Student: The binder covers a mostly helical surface, with a hydrophobic patch beside a stretch of charged side chains. The target is a nucleotide modification associated domain-containing protein from Archaeoglobus sp.

Target sequence: MTPQDELVDFLKGLYAEALDIVELKNTDYATDDDPLSNFRLVESLGIVETEKAIFVRLSDKYARLANFLKRGDFAVKDERVEDTVKDLINYAGILLYAIKKRKKDEEDEGELFDYNVG

Starting minibinder, 87 residues: DLLDKLEKIFDKVLELVEEYDDDDEDEEFDDFIDDVVYWAFIFKQLKKRPGPKDEALKELLKIIKEILKKAFKDPELYEEFMKEVDQ

Co-folded model of the target and the binder:
Amino acid sequence: MTPQDELVDFLKGLYAEALDIVELKNTDYATDDDPLSNFRLVESLGIVETEKAIFVRLSDKYARLANFLKRGDFAVKDERVEDTVKDLINYAGILLYAIKKRKKDEEDEGELFDYNVG
Amino acid sequence: DLLDKLEKIFDKVLELVEEYDDDDEDEEFDDFIDDVVYWAFIFKQLKKRPGPKDEALKELLKIIKEILKKAFKDPELYEEFMKEVDQ
Repeated sequence: MTPQDELVDFLKGLYAEALDIVELKNTDYATDDDPLSNFRLVESLGIVETEKAIFVRLSDKYARLANFLKRGDFAVKDERVEDTVKDLINYAGILLYAIKKRKKDEEDEGELFDYNVG
Repeated sequence: DLLDKLEKIFDKVLELVEEYDDDDEDEEFDDFIDDVVYWAFIFKQLKKRPGPKDEALKELLKIIKEILKKAFKDPELYEEFMKEVDQ
């Protein structure tokens, strides 16, 4: 097994575990109709856009990981670092999903861009 | 009313978080911290927005209460916390 094969095998396992977290938690409010419902809720309330709400969650996980690396506590530990990484991966994927979903929804409405009116 | 209540909740939660400086290595506490930080940020953004806020404040209160119930684990501790907020 080459070092490249070893890395790919590791990533396959990691991504499977991260996906299991999403499936088990039924992310956020557990609405079967809308997997983004918790993030969409804050947008529907006029607070922040869905994508920005997701990015805030992602940024919090990123900051925690950066703190682990900065302090040197990364050695050996463990579930907390792994869980942080899995959450970060999931929020990054969820963010991309939300971006594509909005673009598709805008295409279905027949509007592409409306900033030239002002 | 709702705005003042949420401000009290976040203020008291942040006090608890600052007092909890023990290295218990509890992943559930880390998740609680992440939730508090996130929803405090959302609350801050809501305060900045113009217009009526009652519906959003009600939903935020519902969400933070659920988070607190999970974090306290003991319903009596949760009820004590909420009694202080309601005073």

Tutor: Every structure and binding effect we discuss is computed, not measured. Each round makes replacements in the best binder so far, the incumbent.

Student: In binder helix 2, D34 forms salt bridges with target K61 and R64, and Y38 lies against target A53, V56 and R57. Loop residue R49 hydrogen-bonds to the target backbone at G46 and I47. Is D34M/Y38N/R49V an improvement?

Tutor: No, it's a large predicted step backward, with no reliable bound arrangement. Losing charge pairing, an aromatic ring and hydrogen bonds together probably costs too much.

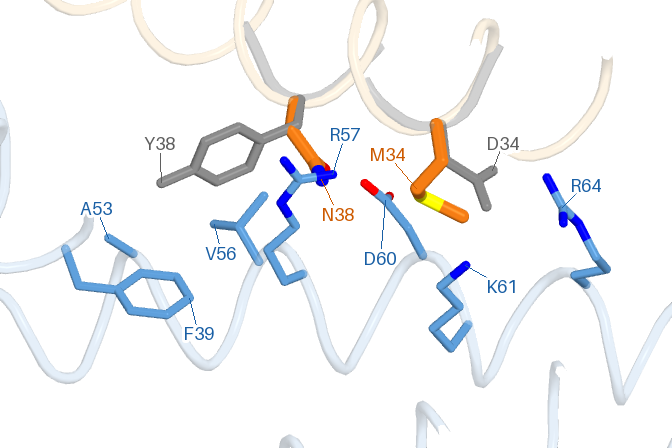
Y38N and D34M laid onto the earlier pose near target V56, R57, K61 and R64, with old side chains gray, new ones orange and target residues blue. The close-ups each come from a single predicted structure, whose polar contacts are dashed; the text counts only contacts that most of the models share.

Student: Back at the start, binder F41 touches target V56, as Y38 does, while loop residue P50 has no lasting contact. Up, down or flat for Y38F/F41Y/P50S?

Tutor: Up, in the prediction, making this the incumbent. F38 keeps the tyrosine's partners and adds target F39, Y41 stays on V56, and S50 remains free. A ring without a hydroxyl may suit the hydrophobic patch around F38, though no replacement is isolated.

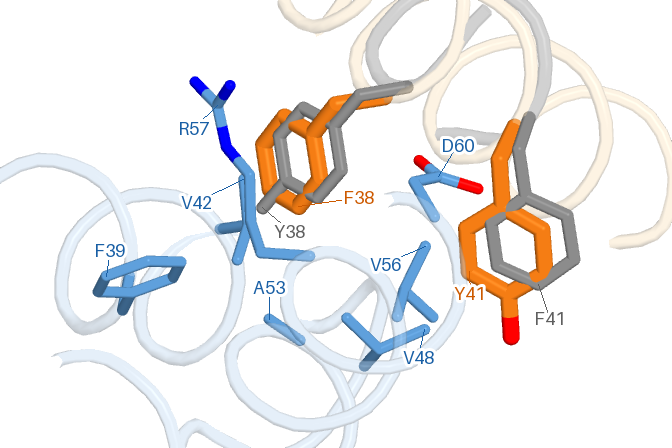
Y38F and F41Y beside target F39, A53, V56 and R57.

Student: Binder loop residue E25 pairs with target R80, E27 in helix 2 sits against target D83, and R49 bonds to the target backbone at L45 and G46. Does E25Y/E27S/R49M weaken or strengthen binding?

Tutor: It strengthens predicted binding, and all three carry forward. Y25 lies along target K77, E79 and R80 and hydrogen-bonds to D83, which S27 only grazes. M49 rests on target G46 and I47. Relieving repulsion between acids plausibly helps.

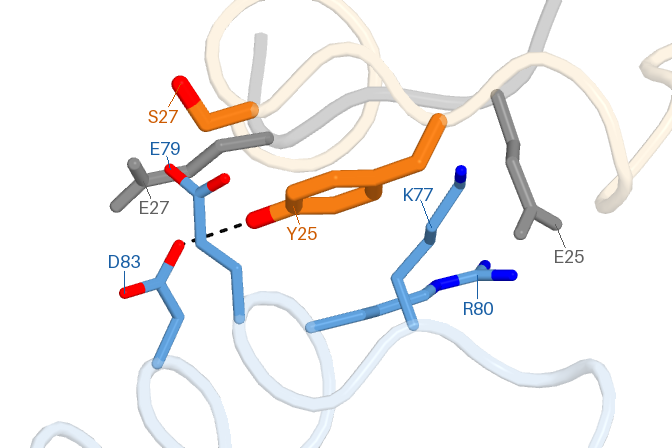
E25Y and E27S beside target K77, E79, R80 and D83.

Student: Y25Q/W39D/Q45V replaces that new tyrosine, plus helix 2's W39, on target N38 and V42, and Q45, on target V48. Does it improve on the incumbent?

Tutor: No, it's predicted to be far worse, and the binder can't be placed confidently. Stripping away two aromatic side chains is the likely cause.

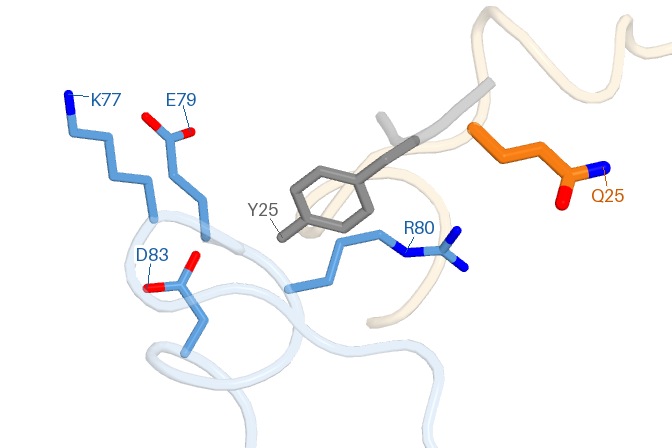
Y25Q near target K77, E79, R80 and D83.

Student: Binder loop residues D22 and Y25 both meet target R80, while D30 in helix 2 pairs with target R64 and R80. Up, down or flat for D22E/Y25E/D30L?

Tutor: Down, as modelled. E22 disengages, E25 pairs with R80, and L30 touches R64 without a charge to offer. The new contacts apparently don't repay those lost.

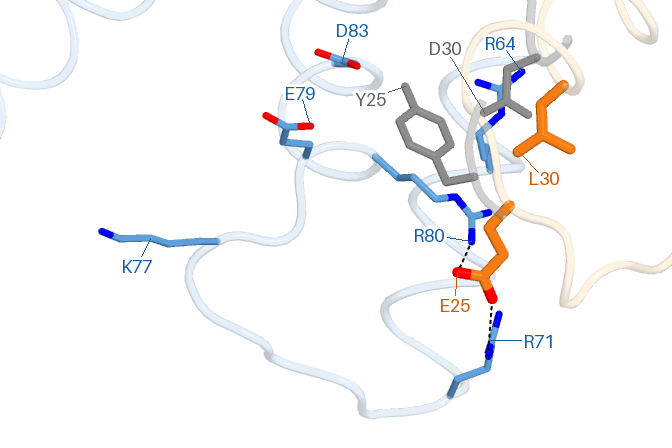
Y25E and D30L near target R64, R80 and D83.

Student: Binder D34 pairs with target K61 and R64, D35 pairs with target R57, and Y41 touches target V56. Does D34E/D35R/Y41F weaken or strengthen binding?

Tutor: It greatly weakens predicted binding. E34 and F41 keep those partners, but R35 scarcely reaches R57. Turning an attraction into a meeting of positive charges is the main suspect.

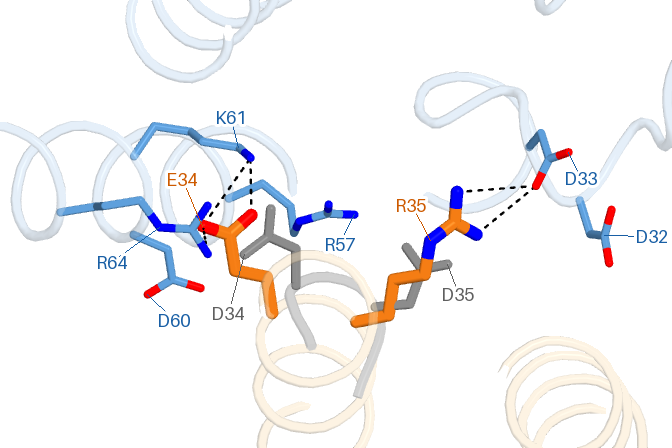
D34E and D35R near target R57, D60, K61 and R64.

Student: Y41W/E55F/A56Y enlarges the binder's ring on target V56 and replaces two helix 3 residues touching target L45. Is it an improvement?

Tutor: No, the prediction falls sharply. W41 adds target V48 and Y56 stays on L45, but F55 hardly touches it, and binder M49 and E59 lose their contacts. The extra bulk may disturb the fit.

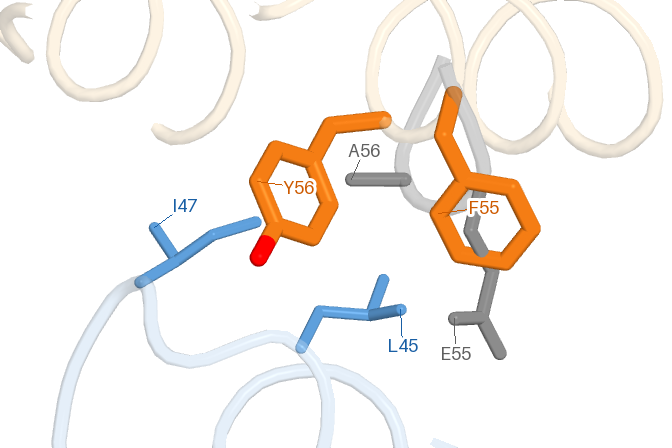
A56Y and E55F beside target L45 and I47.

Student: Binder Y41 covers target V56. In helix 3, E59 touches target L45 and I63 grazes target L41. Up, down or flat for Y41L/E59W/I63V?

Tutor: Far down, by computation. W59 spans target L41 and L45, but the new leucine only brushes V56, and binder V63 and E55 make no steady contact. Losing the ring over V56 may outweigh the gain.

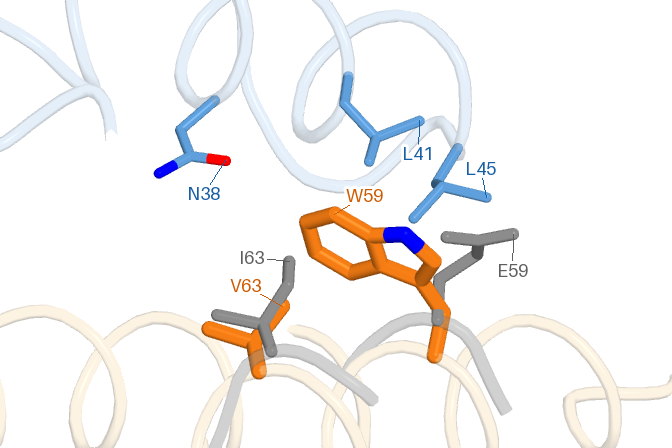
E59W and I63V near target N38, L41 and L45.

Student: Binder D30 and D35 pair with target arginines, and F38 nestles against target F39, A53 and R57. Does D30S/D35E/F38M weaken or strengthen binding?

Tutor: It's expected to weaken it severely. No trustworthy pose emerges, so blaming the lost ring and charge is only an inference.

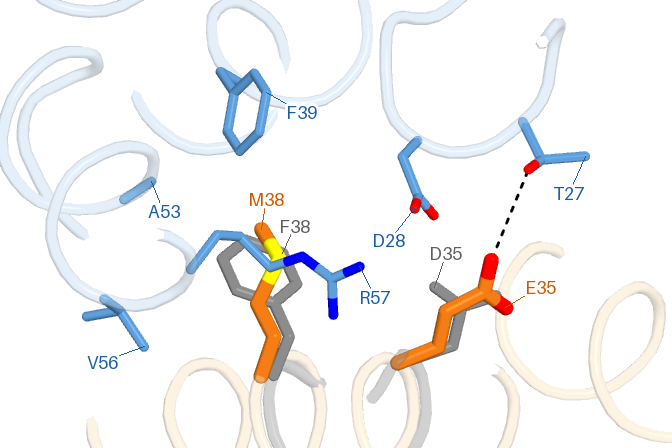
F38M and D35E near target F39, A53, V56 and R57.

Student: D35Q/W39S/I42W changes binder residues that meet, respectively, target R57, N38 and V42, and V42 and I47. Is that an improvement?

Tutor: No, it's a major predicted setback, again without a dependable pose. A salt bridge and a broad ring are removed, and tryptophan may not fit isoleucine's space.

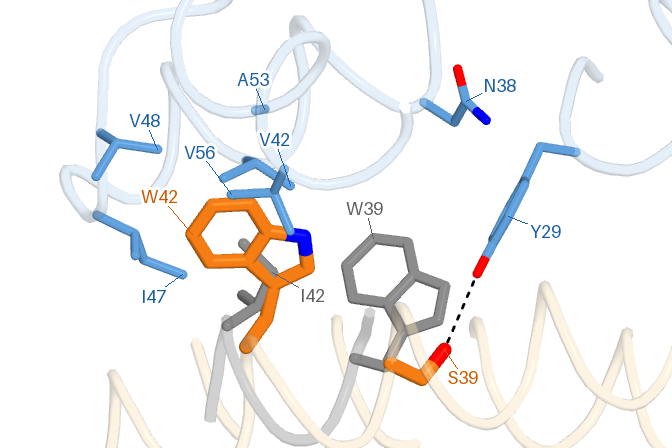
I42W and W39S near target N38, V42 and I47.

Student: D34N/F38L/I63V replaces the binder's acid at target K61 and R64, its ring at target F39, and its light touch on target L41. Up, down or flat?

Tutor: Steeply down, in the model. L38 keeps the ring's partners and V63 still grazes L41, but N34 trades salt bridges for hydrogen bonds to target R57 and D60. The missing charge probably matters, and leucine may fill the space less well.

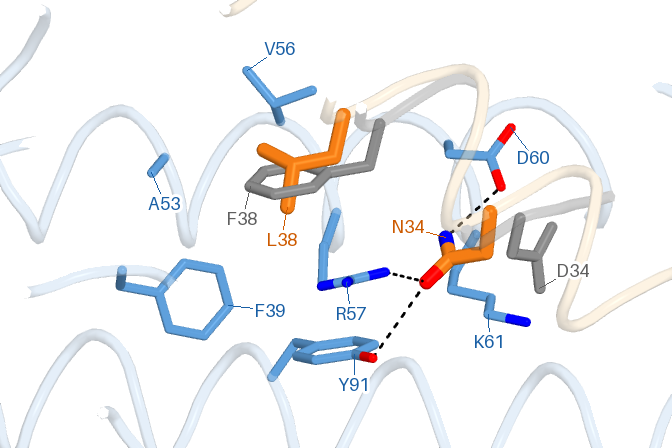
F38L and D34N beside target F39, R57, D60 and K61.

Student: Binder D30 and D34 share target R64, and I63 skims target L41. Does D30Q/D34E/I63Y weaken or strengthen binding?

Tutor: Computed binding weakens greatly, and the binder shifts. Q30 hydrogen-bonds to R64, and Y63 reaches target N38. E34 keeps its salt bridges but presses against acidic target D60, so length may matter alongside charge.

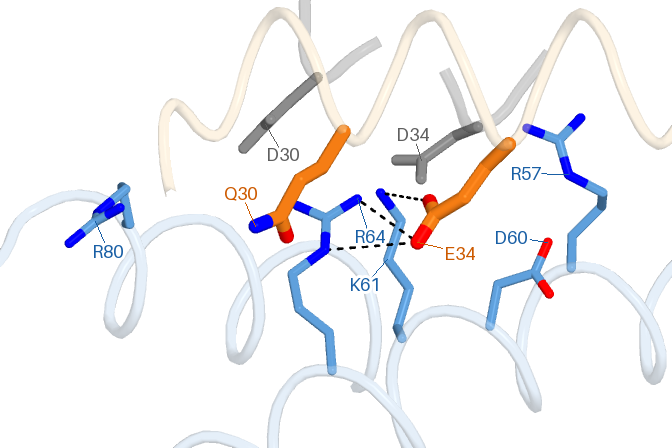
D34E and D30Q near target D60, K61, R64 and R80.

Student: Binder D30 pairs with target R64 and R80, V37 in helix 2 brushes target D60, and M49 covers target G46 and I47. Is D30Y/V37D/M49I an improvement?

Tutor: No, it's predicted to be on par, so the incumbent stays. Y30 lies against target R64, F68 and R80, D37 approaches D60, and I49 keeps only I47. The ring's contacts may offset less favorable charges.

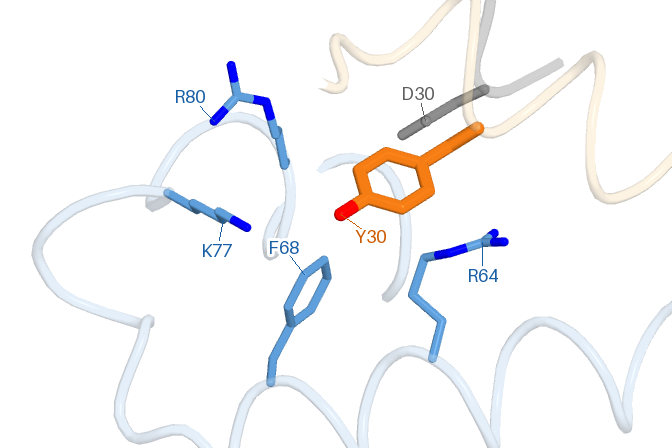
D30Y near target R64, F68, K77 and R80.

Student: In binder helix 2, I33 grazes target R64, Q45 touches target V48, and L46 touches target I47. Up, down or flat for I33G/Q45Y/L46F?

Tutor: Far down, as predicted. Both rings keep those partners and G33 has none, but the binder moves and its D30 loses the salt bridge to R64. Glycine may loosen the helix, or the rings may crowd it.

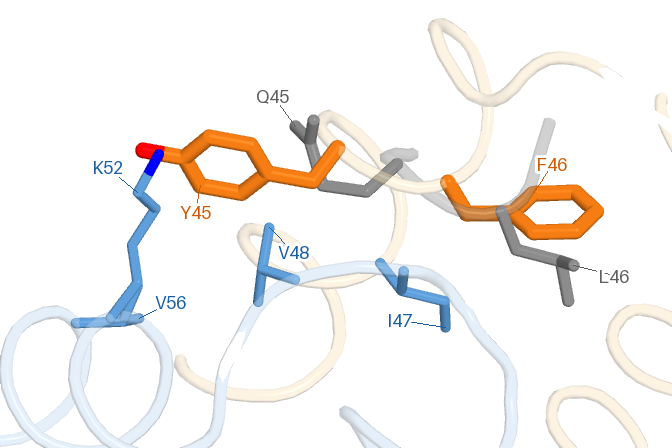
Q45Y and L46F near target I47, V48, K52 and V56.

Student: F38Y/Y41F/M49R restores the binder's starting residues at sites now touching target F39, V56 and I47, respectively. Does it weaken or strengthen binding?

Tutor: It weakens modelled binding. Both rings keep their partners, and R49 regains hydrogen bonds to the target backbone, so the contacts don't readily explain it.

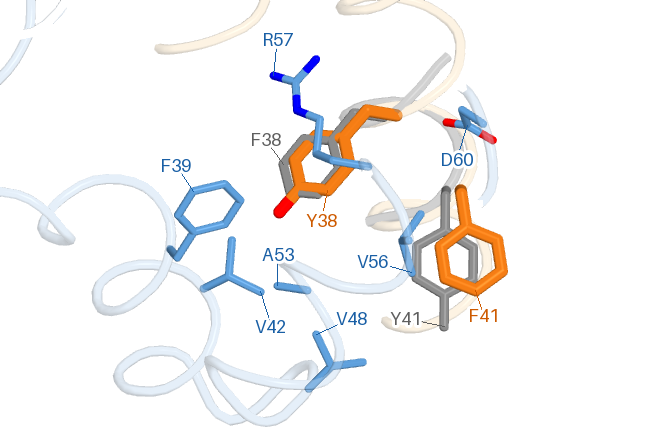
F38Y and Y41F beside target F39, A53, V56 and R57.

Student: F38L/Y41Q/I63T removes the binder's rings at target A53 and V56 and shortens the residue skimming target L41. Is it an improvement?

Tutor: No, it's a big predicted step back. L38 loses A53, Q41 still meets V56, and T63 stays marginal. The hydrophobic patch seems to prefer aromatic cover.

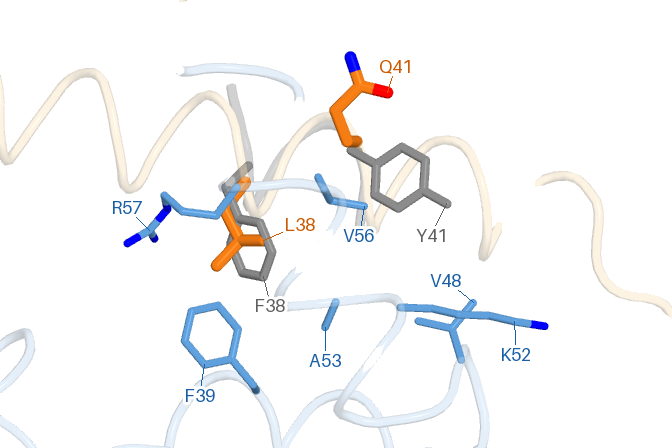
F38L and Y41Q near target F39, A53, V56 and R57.

Student: Binder L14 in helix 1 and F81 in helix 4 have no steady target contact, and V37 just brushes target D60. Up, down or flat for L14F/V37S/F81I?

Tutor: Up, by prediction, giving a new incumbent. F14 and I81 remain off the interface, and S37 still only brushes D60. Elsewhere, binder D23 pairs with target R71, and Y25 and S27 gain hydrogen bonds to target K77 and E79, though Y25 loses E79 and D83. The replacements' own contacts don't explain the gain; the binder's fold may adjust subtly.

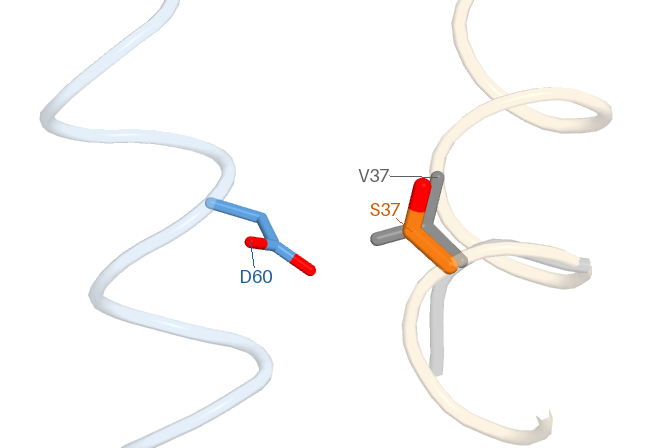
V37S beside target D60.

Student: Which design is best overall?

Tutor: That one, predicted to bind far better than the start, with a confidently modelled interface. It carries L14F/E25Y/E27S/V37S/Y38F/F41Y/R49M/P50S/F81I.

Final sequence: DLLDKLEKIFDKVFELVEEYDDDDYDSEFDDFIDDVSFWAYIFKQLKKMSGPKDEALKELLKIIKEILKKAFKDPELYEEIMKEVDQ

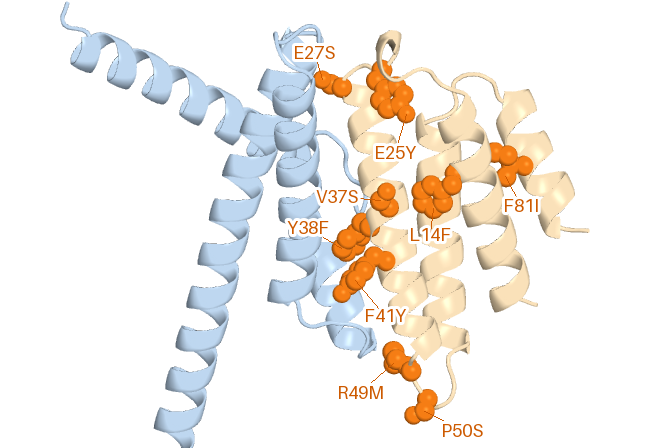
The final complex, with the target pale blue, the binder pale orange, and side chains that differ from the start as orange spheres.

Student: So what does this target want from a binder?

Tutor: The predictions favor a helix that is acidic at one end and hydrophobic at the other, though grouped replacements leave individual credit uncertain. Short acids at binder positions 34 and 35 meet target K61, R64 and R57. Position 30 suits aspartate and may tolerate tyrosine. Binder F38, W39 and Y41 supply aromatic cover around target F39, V42 and V56, while nonpolar I42, L46 and M49 gather around target I47. Near target R80 and D83, the favored binders have tyrosine at 25 and a small, neutral serine at 27.

They disfavor neutralizing or reversing the central acids, trading those aromatic rings for smaller or more polar nonaromatic side chains, and combinations that add bulk around target L45, I47 and V48 or put glycine in the binding helix.